Interviewer: The target is a phage gp6-like head-tail connector protein from Burkholderiales. Its site is a largely helical surface with both aliphatic and aromatic side chains, and the starting design is an 80-residue minibinder.

Target sequence: MPILTIETAIDHCRADPEDAAMVELYLGAAIDAAQEYLGRKVYADQAELDAAVAAGEAGELPMVATYSVKAAMLLICGHLFANREDVVVGAQSFAMPNGSRDLLRPHRKVQGL

Starting binder: SYERTMQIAIDLLIEAAAQNEEGADADDADDDSDAGFSDELLQGISIIADFFQSQYPGSDARELRRIFKREIRAWRRRRQ

Here is the predicted structure of the unmutated complex.
Amino acid sequence: MPILTIETAIDHCRADPEDAAMVELYLGAAIDAAQEYLGRKVYADQAELDAAVAAGEAGELPMVATYSVKAAMLLICGHLFANREDVVVGAQSFAMPNGSRDLLRPHRKVQGL
Amino acid sequence: SYERTMQIAIDLLIEAAAQNEEGADADDADDDSDAGFSDELLQGISIIADFFQSQYPGSDARELRRIFKREIRAWRRRRQ
């Protein structure tokens, strides 16, 4: 069960259906960013949190997503998408380059920390 | 833009406050006070304020937290 559905994120971003893959990417980045600011892993519900704790995966102070944390995730996701819109005005007639996800993925890790 | 992003943030935070807020009867506490705000709501406010500061040079997360709390309190008063 996701913290936020892709449909909710698409609606918030006011994105076309063809942008769903991009919105999914930015939603994931927004969730990661929120977790970094909190220093805590965020789970969609208590059952998922409990399972992660039992599996030793939850780390310190795991939490269930509150409405306010979801609001933060949506704001971040929409902001990332909107900035892409400014850059992409000419590029929206082209599909997002296939390598964009690969380029983003390798650069997320910083110096082994 | 800053103003558009600010209004979106305020709207989202109000929506979150409406979903999960009990006993919203806080005094006209000053903007620095956390009175009337659950820890959960304050977490979301802080994430958004820190995000704003990272995206908009010159913005101040402390001031943003005051603005968000003030807007939520104003909304609560109008509902009564």
């Amino acid at each position: 069960m996701p913290i936020l559905t892709i449909e909710t994120a698409i609606d918030h971003c006011r994105a076309d259906p063809e942008d769903a893959a991009m919105v999914e990417l930015y939603l994931g980045a927004a969730i990661d960013a929120a977790q970094e600011y909190l220093g805590r892993k965020v789970y969609a519900d208590q059952a998922e949190l409990d399972a992660a704790v039992a599996a030793g995966e939850a780390g310190e102070l795991p939490m269930v997503a509150t409405y306010s944390v979801k609001a933060a995730m949506l704001l971040i996701c929409g902001h990332l998408f909107a900035n892409r819109e400014d850059v992409v005005v000419g590029a929206q007639s082209f599909a997002m380059p296939n390598g964009s996800r690969d380029l983003l993925r390798p650069h997320r890790k910083v110096q082994g920390l | 833009s800053y103003e558009r992003t600010m209004q979106i943030a305020i709207d989202l935070l109000i929506e979150a406050a409406a979903q999960n807020e009990e006993g919203a009867d806080a005094d006209d506490a000053d903007d620095d006070s956390d009175a009337g705000f659950s820890d959960e709501l304050l977490q979301g406010i802080s994430i958004i304020a820190d995000f704003f500061q990272s995206q908009y040079p010159g913005s101040d997360a402390r001031e943003l937290r005051r603005i968000f709390k003030r807007e939520i309190r104003a909304w609560r008063r109008r509902r009564q």

How are the variants judged?

Designer: Every structure and outcome here is a computer prediction, with no laboratory measurement behind it. Each variant is compared with the parent sequence, meaning the best design up to that point.

Interviewer: Binder Ile48, in helix 2, rests against target Ala72 and Leu75. Does Ile48 to Asn sacrifice predicted binding strength?

Designer: Yes, a great deal of it. The variant has no reliable placement on the target, probably because a polar amide is poorly suited to burial between nonpolar side chains. Ile48 stays.

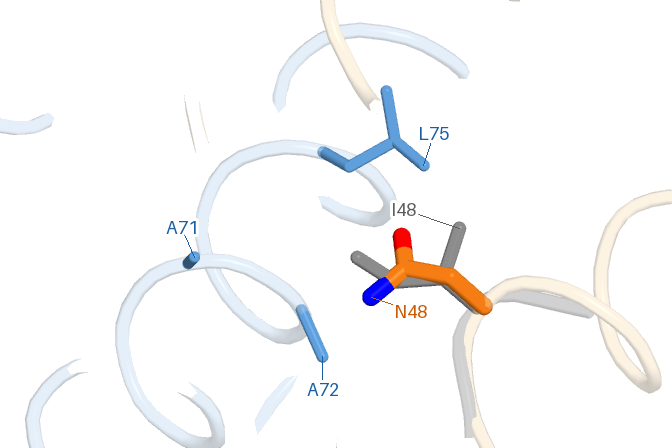
Ile48 to Asn, overlaid on the parent's pose near target Ala71, Ala72 and Leu75, with the old side chain gray, the new one orange and target residues blue. The close-ups each come from a single predicted structure, whose polar contacts are dashed; the description keeps to bonds found in a majority of the models.

Interviewer: Binder Ile8, in helix 1, touches target Leu75, while Ile47, in helix 2, meets target Tyr37, Leu38 and Ala72. Say whether Ile8 to Tyr with Ile47 to Trp raises predicted binding.

Designer: It doesn't; it lowers it sharply, and no dependable complex emerges. The larger rings may crowd the interface, though neither edit can be blamed separately.

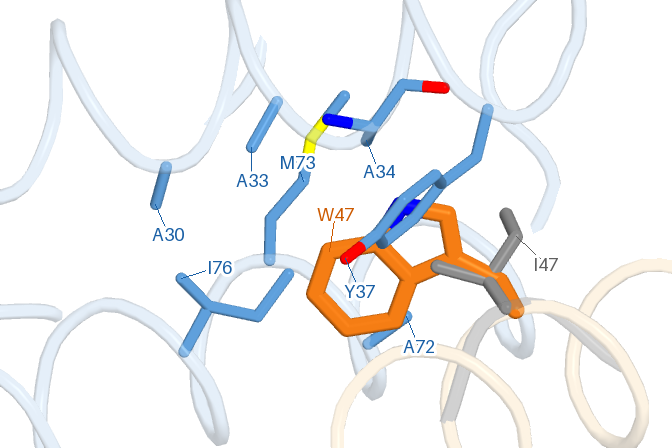
Ile47 to Trp, overlaid on the parent's pose near target Ala34, Tyr37, Ala72 and Ile76.

Interviewer: Binder Tyr56 lies in a loop, against target His79. If Tyr56 to Ala were made, would you expect a stronger or weaker binder?

Designer: Much weaker, by prediction, with the binding position left uncertain. Alanine probably cannot replace the broad surface that tyrosine offers the histidine ring.

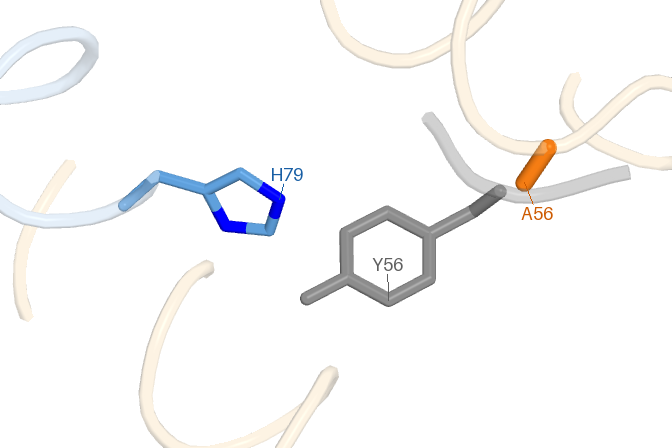
Tyr56 to Ala, overlaid on the parent's pose beside target His79.

Interviewer: Binder Ala16, in helix 1, sits against target Tyr67 and Ser68. Does Ala16 to Glu sacrifice modelled strength?

Designer: Yes, heavily, and the binder finds no convincing seat. A spot that accommodates a methyl group likely has trouble with a long, charged side chain.

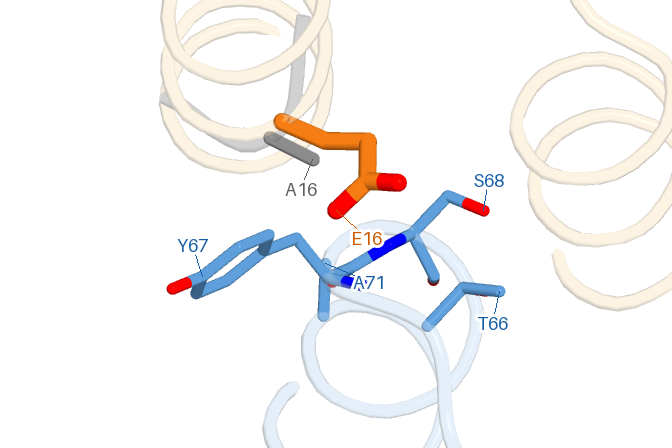
Ala16 to Glu, overlaid on the parent's pose near target Thr66, Tyr67, Ser68 and Ala71.

Interviewer: Binder Arg4, in helix 1, lies near the similarly charged target Arg14. Binder Gln55, in helix 2, touches and hydrogen-bonds to target His79. Say whether Arg4 to Tyr with Gln55 to Asn raises predicted binding.

Designer: It doesn't; it lowers it, and the new contacts are uncertain. The shorter asparagine might lose more at the histidine than removing the charge repulsion gains, but the effects aren't separable.

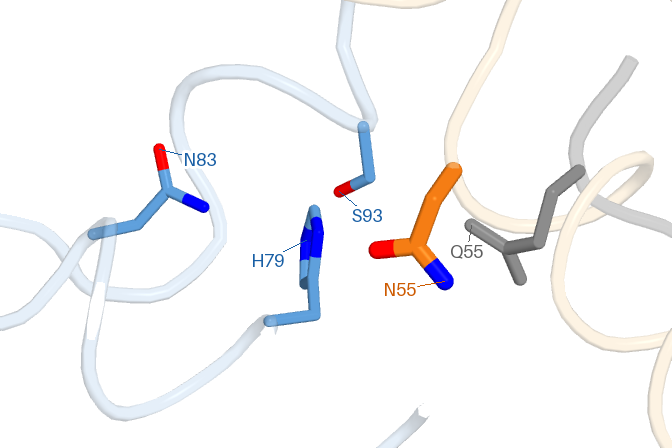
Gln55 to Asn, with target His79, Asn83 and Ser93.

Interviewer: Binder Glu40, in helix 2, contacts target Thr66 and makes a backbone hydrogen bond to target Ser68. With Glu40 to Asp, would you call the binder stronger or weaker?

Designer: Stronger, in the prediction. The binder shifts, and aspartate keeps the Thr66 contact without that hydrogen bond. The shorter acid may let the helix settle differently, though the contacts alone don't explain the gain. Asp40 joins the parent sequence.

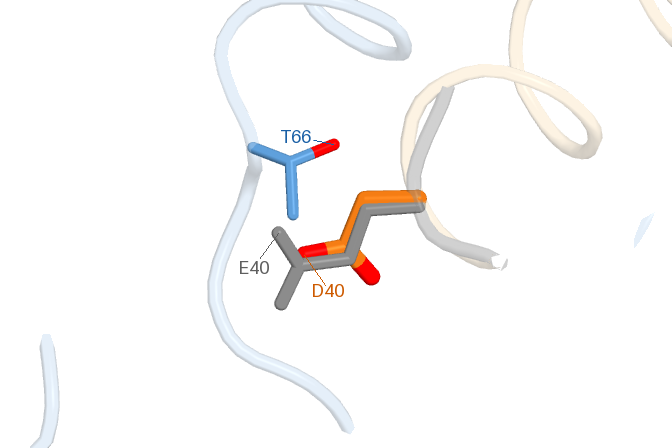
Glu40 to Asp beside target Thr66, with the previous binder overlaid on the new pose.

Interviewer: In this parent sequence, binder Ala16 leans on target Tyr67. Does Ala16 to Gly sacrifice predicted strength?

Designer: Yes, strength is sacrificed. The pose moves and glycine only grazes target Tyr67 and Ser68, although binder Ile47 picks up target Ala34 and Val69. Losing the methyl probably costs both packing and helix stability, so alanine stays.

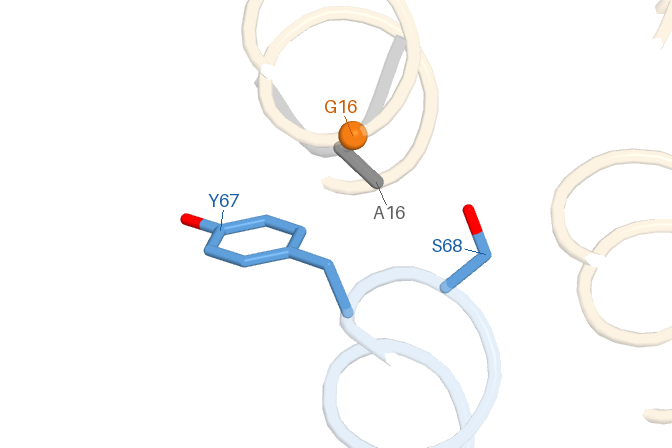
Ala16 to Gly near target Tyr67 and Ser68, with the previous binder overlaid on the new pose.

Interviewer: Binder Ile8 still contacts target Leu75. Say whether Ile8 to Ser raises computed binding.

Designer: It does. Serine makes only glancing contact with target His12 and Leu75, so no new interaction accounts for it. Less bulk here may help neighbouring side chains fit. Ser8 is carried forward.

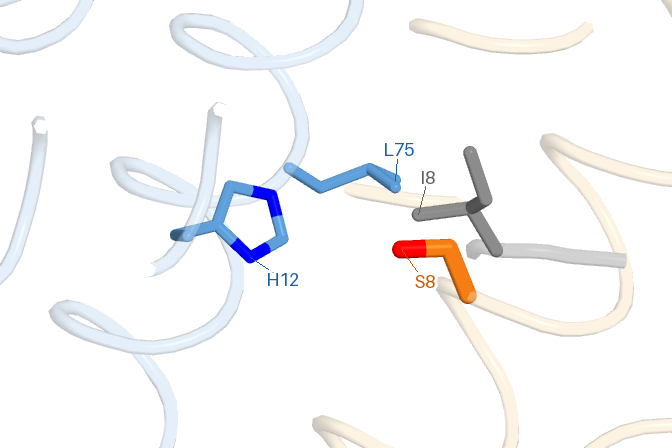
Ile8 to Ser, with target His12 and Leu75.

Interviewer: Binder Ala16 now meets target Tyr67 and Ser68, and binder Ile47 meets target Tyr37, Leu38 and Ala72. Would Ala16 to Tyr with Ile47 to Thr make a stronger or weaker binder?

Designer: Far weaker, as modelled, with no trustworthy pose. Tyrosine may overfill a tight spot, while threonine brings less nonpolar surface to a hydrophobic one. Either could be responsible.

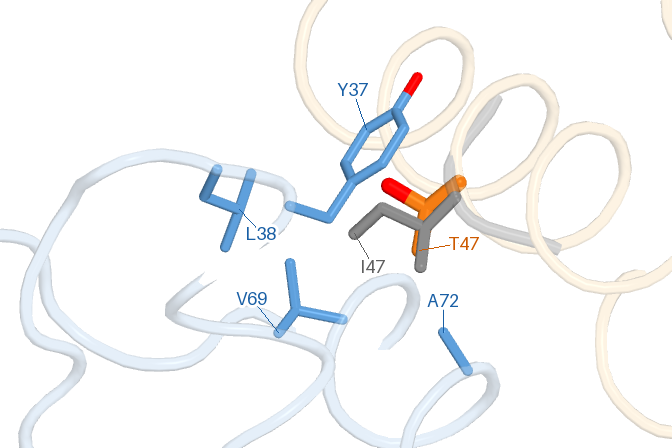
Ile47 to Thr, overlaid on the parent's pose near target Tyr37, Leu38, Val69 and Ala72.

Interviewer: Take binder Ile47 alone, in that same pocket. Does Ile47 to Tyr sacrifice predicted strength?

Designer: Yes, severely, and the docking becomes uncertain. This variant isolates the position, and suggests that the pocket suits a compact aliphatic side chain better than a long ring tipped with a hydroxyl.

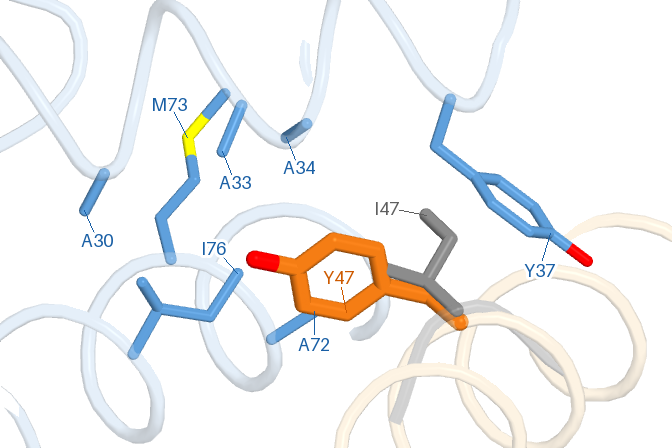
Ile47 to Tyr, overlaid on the parent's pose near target Ala34, Tyr37, Ala72 and Ile76.

Interviewer: Binder Asn20, in helix 1, touches target Tyr67, and binder Ile48 touches target Ala72 and Leu75. Say whether Asn20 to Ile with Ile48 to Tyr raises modelled binding.

Designer: It doesn't; it lowers it greatly, leaving no reliable contacts to read. Tyrosine may be too large to lie against the target helix, but the edit at binder position 20 could also contribute.

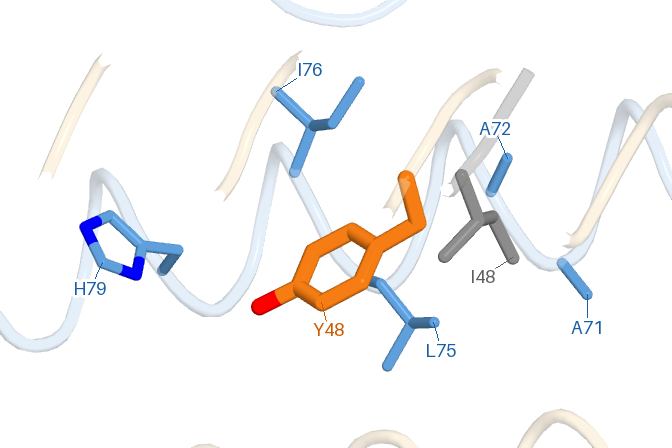
Ile48 to Tyr, with target Ala71, Ala72, Leu75, Ile76 and His79.

Interviewer: Binder Leu41, in helix 2, just brushes target Ser68. If Leu41 to Tyr were made, would the result be stronger or weaker?

Designer: Weaker, the prediction says. Yet tyrosine lies against Ser68, with a backbone hydrogen bond to it, and binder Ile47 gains target Val69. These added contacts don't explain the decline, and Leu41 stays.

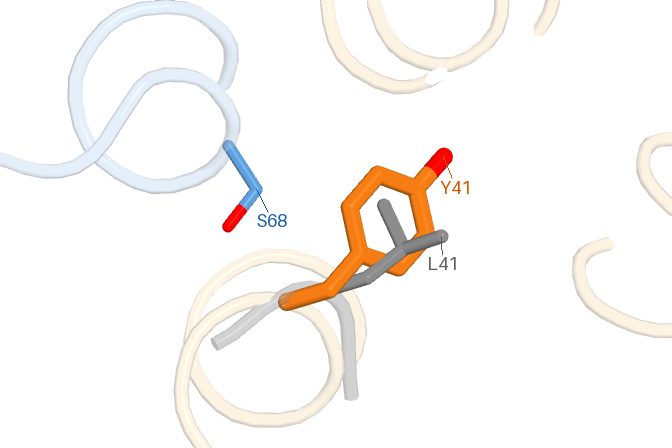
Leu41 to Tyr, with target Ser68.

Interviewer: Binder Gln43, in helix 2, rests on target Leu38. Does Gln43 to Phe sacrifice expected strength?

Designer: Yes, by a wide margin. Phenylalanine loses that contact and only skims target Arg40 and Val69. Although more hydrophobic, the rigid ring apparently cannot lie where flexible glutamine does.

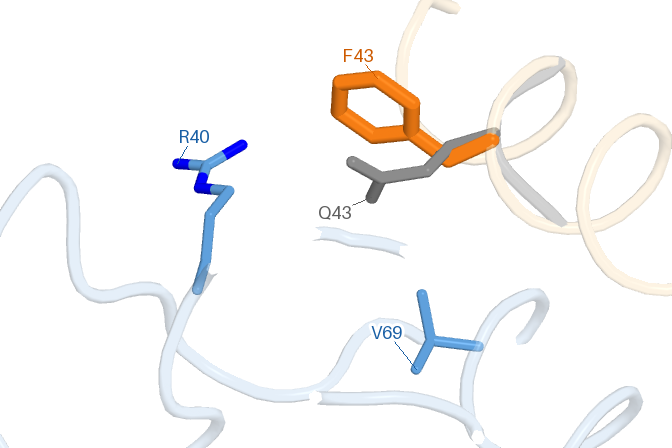
Gln43 to Phe near target Arg40 and Val69, with the previous binder overlaid on the new pose.

Interviewer: In binder helix 2, Asp50 touches and hydrogen-bonds to target Tyr37, while Phe51 meets target Ile76 and His79. Say whether Asp50 to Leu with Phe51 to Tyr raises predicted binding.

Designer: It does. In a shifted pose, Leu50 reaches target Tyr37, Pro97, Ser100, Leu103 and Leu104. Tyr51 keeps the old ring's partners, adds target Tyr37 and Phe94, and hydrogen-bonds to His79.

Elsewhere, binder Thr5 gains contact with His79, and binder Ser46 touches target Leu103 and hydrogen-bonds to its backbone. Binder Leu12 leaves target Ala71, and binder Gln55 loses its hydrogen bond to His79. Leucine plausibly suits this mostly nonpolar patch better than a charge does, while tyrosine offers the histidine a polar partner. Neither edit earns the credit alone, and both enter the parent sequence.

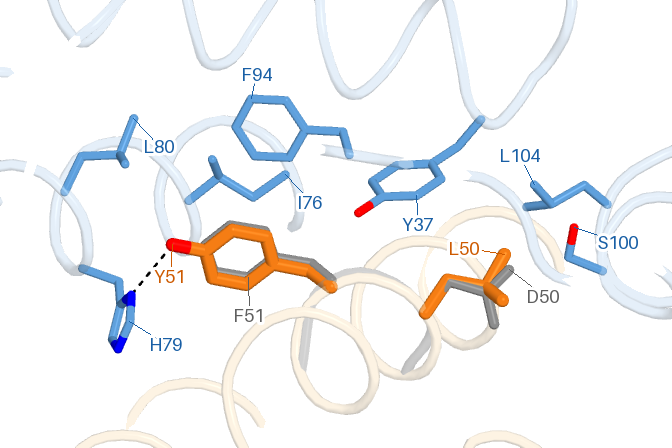
Asp50 to Leu and Phe51 to Tyr near target Tyr37, Ile76, His79, Phe94 and Leu104, with the previous binder overlaid on the new pose.

Interviewer: Binder Asp40 contacts target Thr66, and binder Leu41 scarcely reaches target Ser68. Would you call Asp40 to Gly with Leu41 to Arg stronger or weaker?

Designer: Much weaker in predicted binding, with no well-defined complex. Glycine may loosen this end of helix 2, and the pair makes the local charge more positive, but the cause is unresolved.

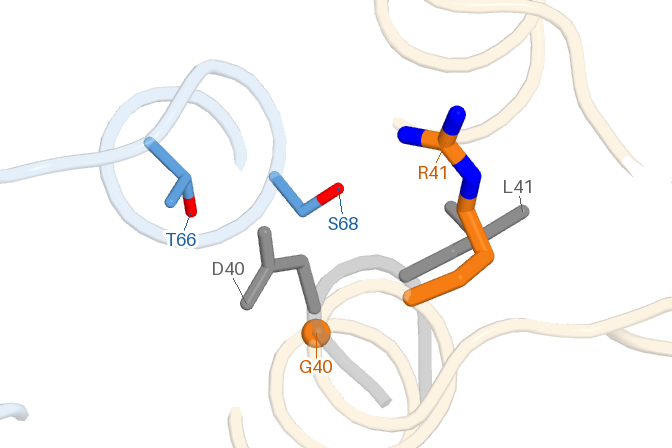
Asp40 to Gly and Leu41 to Arg, overlaid on the parent's pose near target Thr66 and Ser68.

Interviewer: Binder Phe52, in helix 2, lies against target Leu75. Does Phe52 to Met sacrifice binding strength?

Designer: No, predicted strength improves. Methionine has no consistent contact with the target, so the contacts offer no explanation. Its flexibility might ease packing nearby. Met52 is kept.

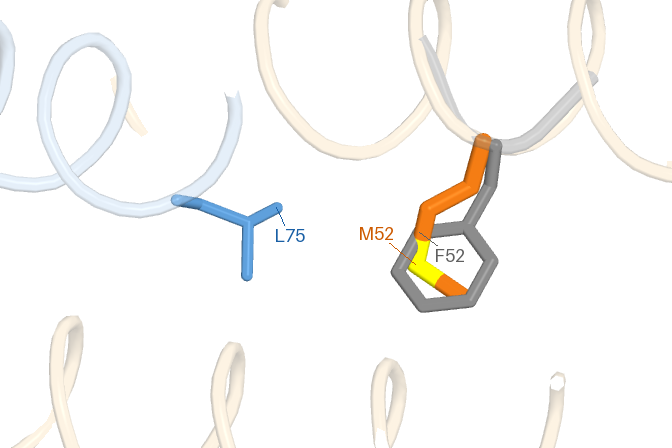
Phe52 to Met, with target Leu75.

Interviewer: Binder Ala9, in helix 1, touches target Leu75, and binder Ile47 remains against target Tyr37, Leu38 and Ala72. Say whether Ala9 to Ile with Ile47 to Arg raises computed binding.

Designer: It doesn't; it lowers it steeply, and the binder cannot be placed with confidence. Burying a charge in that hydrophobic pocket is a likely cost, though extra bulk at binder position 9 may matter too.

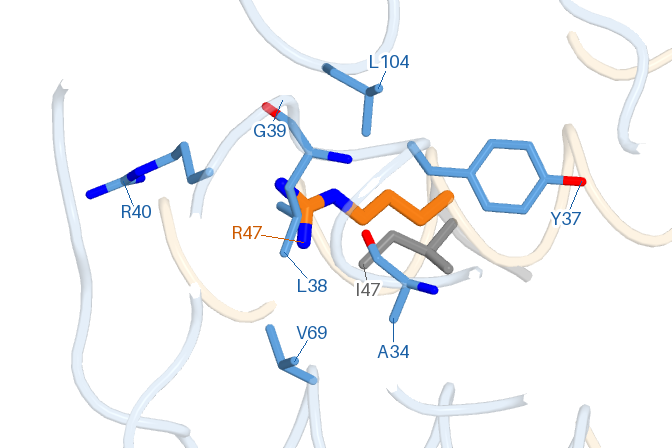
Ile47 to Arg, overlaid on the parent's pose near target Ala34, Tyr37, Leu38, Arg40 and Val69.

Interviewer: Alongside Ala9's contact with target Leu75, binder Leu12 in the same helix meets target His12, Leu74 and Leu75. If Ala9 to Leu and Leu12 to Glu were made, would the binder be stronger or weaker?

Designer: Far weaker, as predicted, without a credible bound arrangement. Glutamate would put a charge against the target's leucines, and the new binder leucine could crowd the helices apart. Their shares of the loss are unknown, and neither is kept.

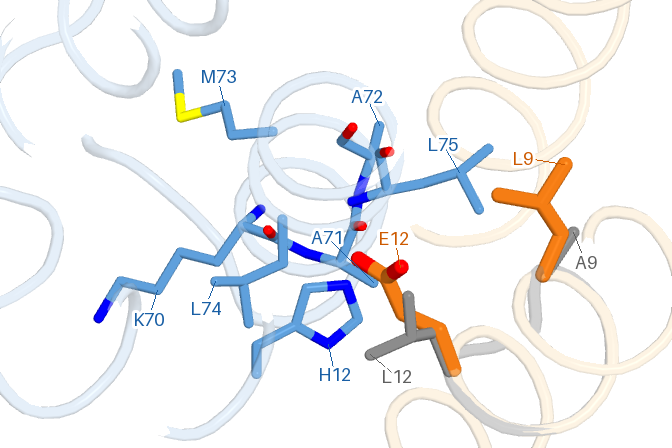
Ala9 to Leu and Leu12 to Glu, overlaid on the parent's pose near target His12, Ala71, Leu74 and Leu75.

Interviewer: Which design ranks highest overall?

Designer: The one combining Ile8 to Ser, Glu40 to Asp, Asp50 to Leu, Phe51 to Tyr and Phe52 to Met. Its predicted binding is far better than the starting design's, and its interface is modelled with confidence.

Final binder: SYERTMQSAIDLLIEAAAQNEEGADADDADDDSDAGFSDDLLQGISIIALYMQSQYPGSDARELRRIFKREIRAWRRRRQ

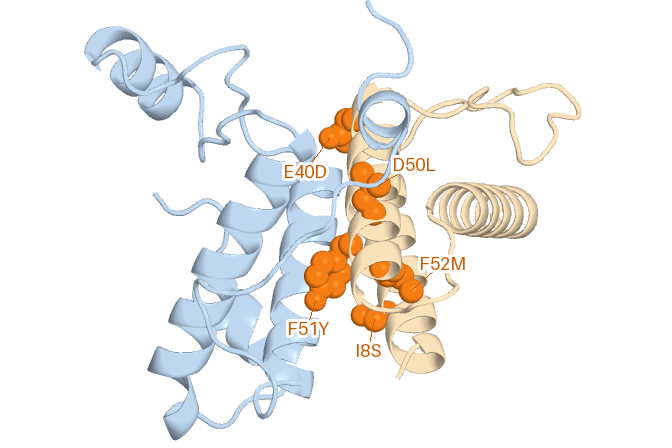
The final complex, with the target pale blue, the binder pale orange and side chains that differ from the start as orange spheres.

Interviewer: What does this target want from a binder?

Designer: The predictions favor an aliphatic centre on binder helix 2, with Ile47 against target Tyr37, Leu38 and Ala72, and Ile48 against target Ala72 and Leu75. They favor binder Leu50 and Tyr51 as a pair, the leucine reaching target Leu103 and Leu104, and the tyrosine joining binder Tyr56 in hydrogen bonds to target His79.

On helix 1, they favor a small alanine at binder position 16, facing target Tyr67 and Ser68. Binder Ala9 and Leu12 cover target Leu75, though the evidence for keeping them comes only from paired edits. Around this centre, the preferred binder residues are Ser8, Asp40, Leu41, Gln43 and Met52.

The predictions argue against a polar amide at binder position 48, glutamate or glycine at 16, removing the ring at 56, and adding rings at 41, 43 or 47. Less directly, they also argue against charges at 12 and 47, where the target presents a largely hydrophobic surface.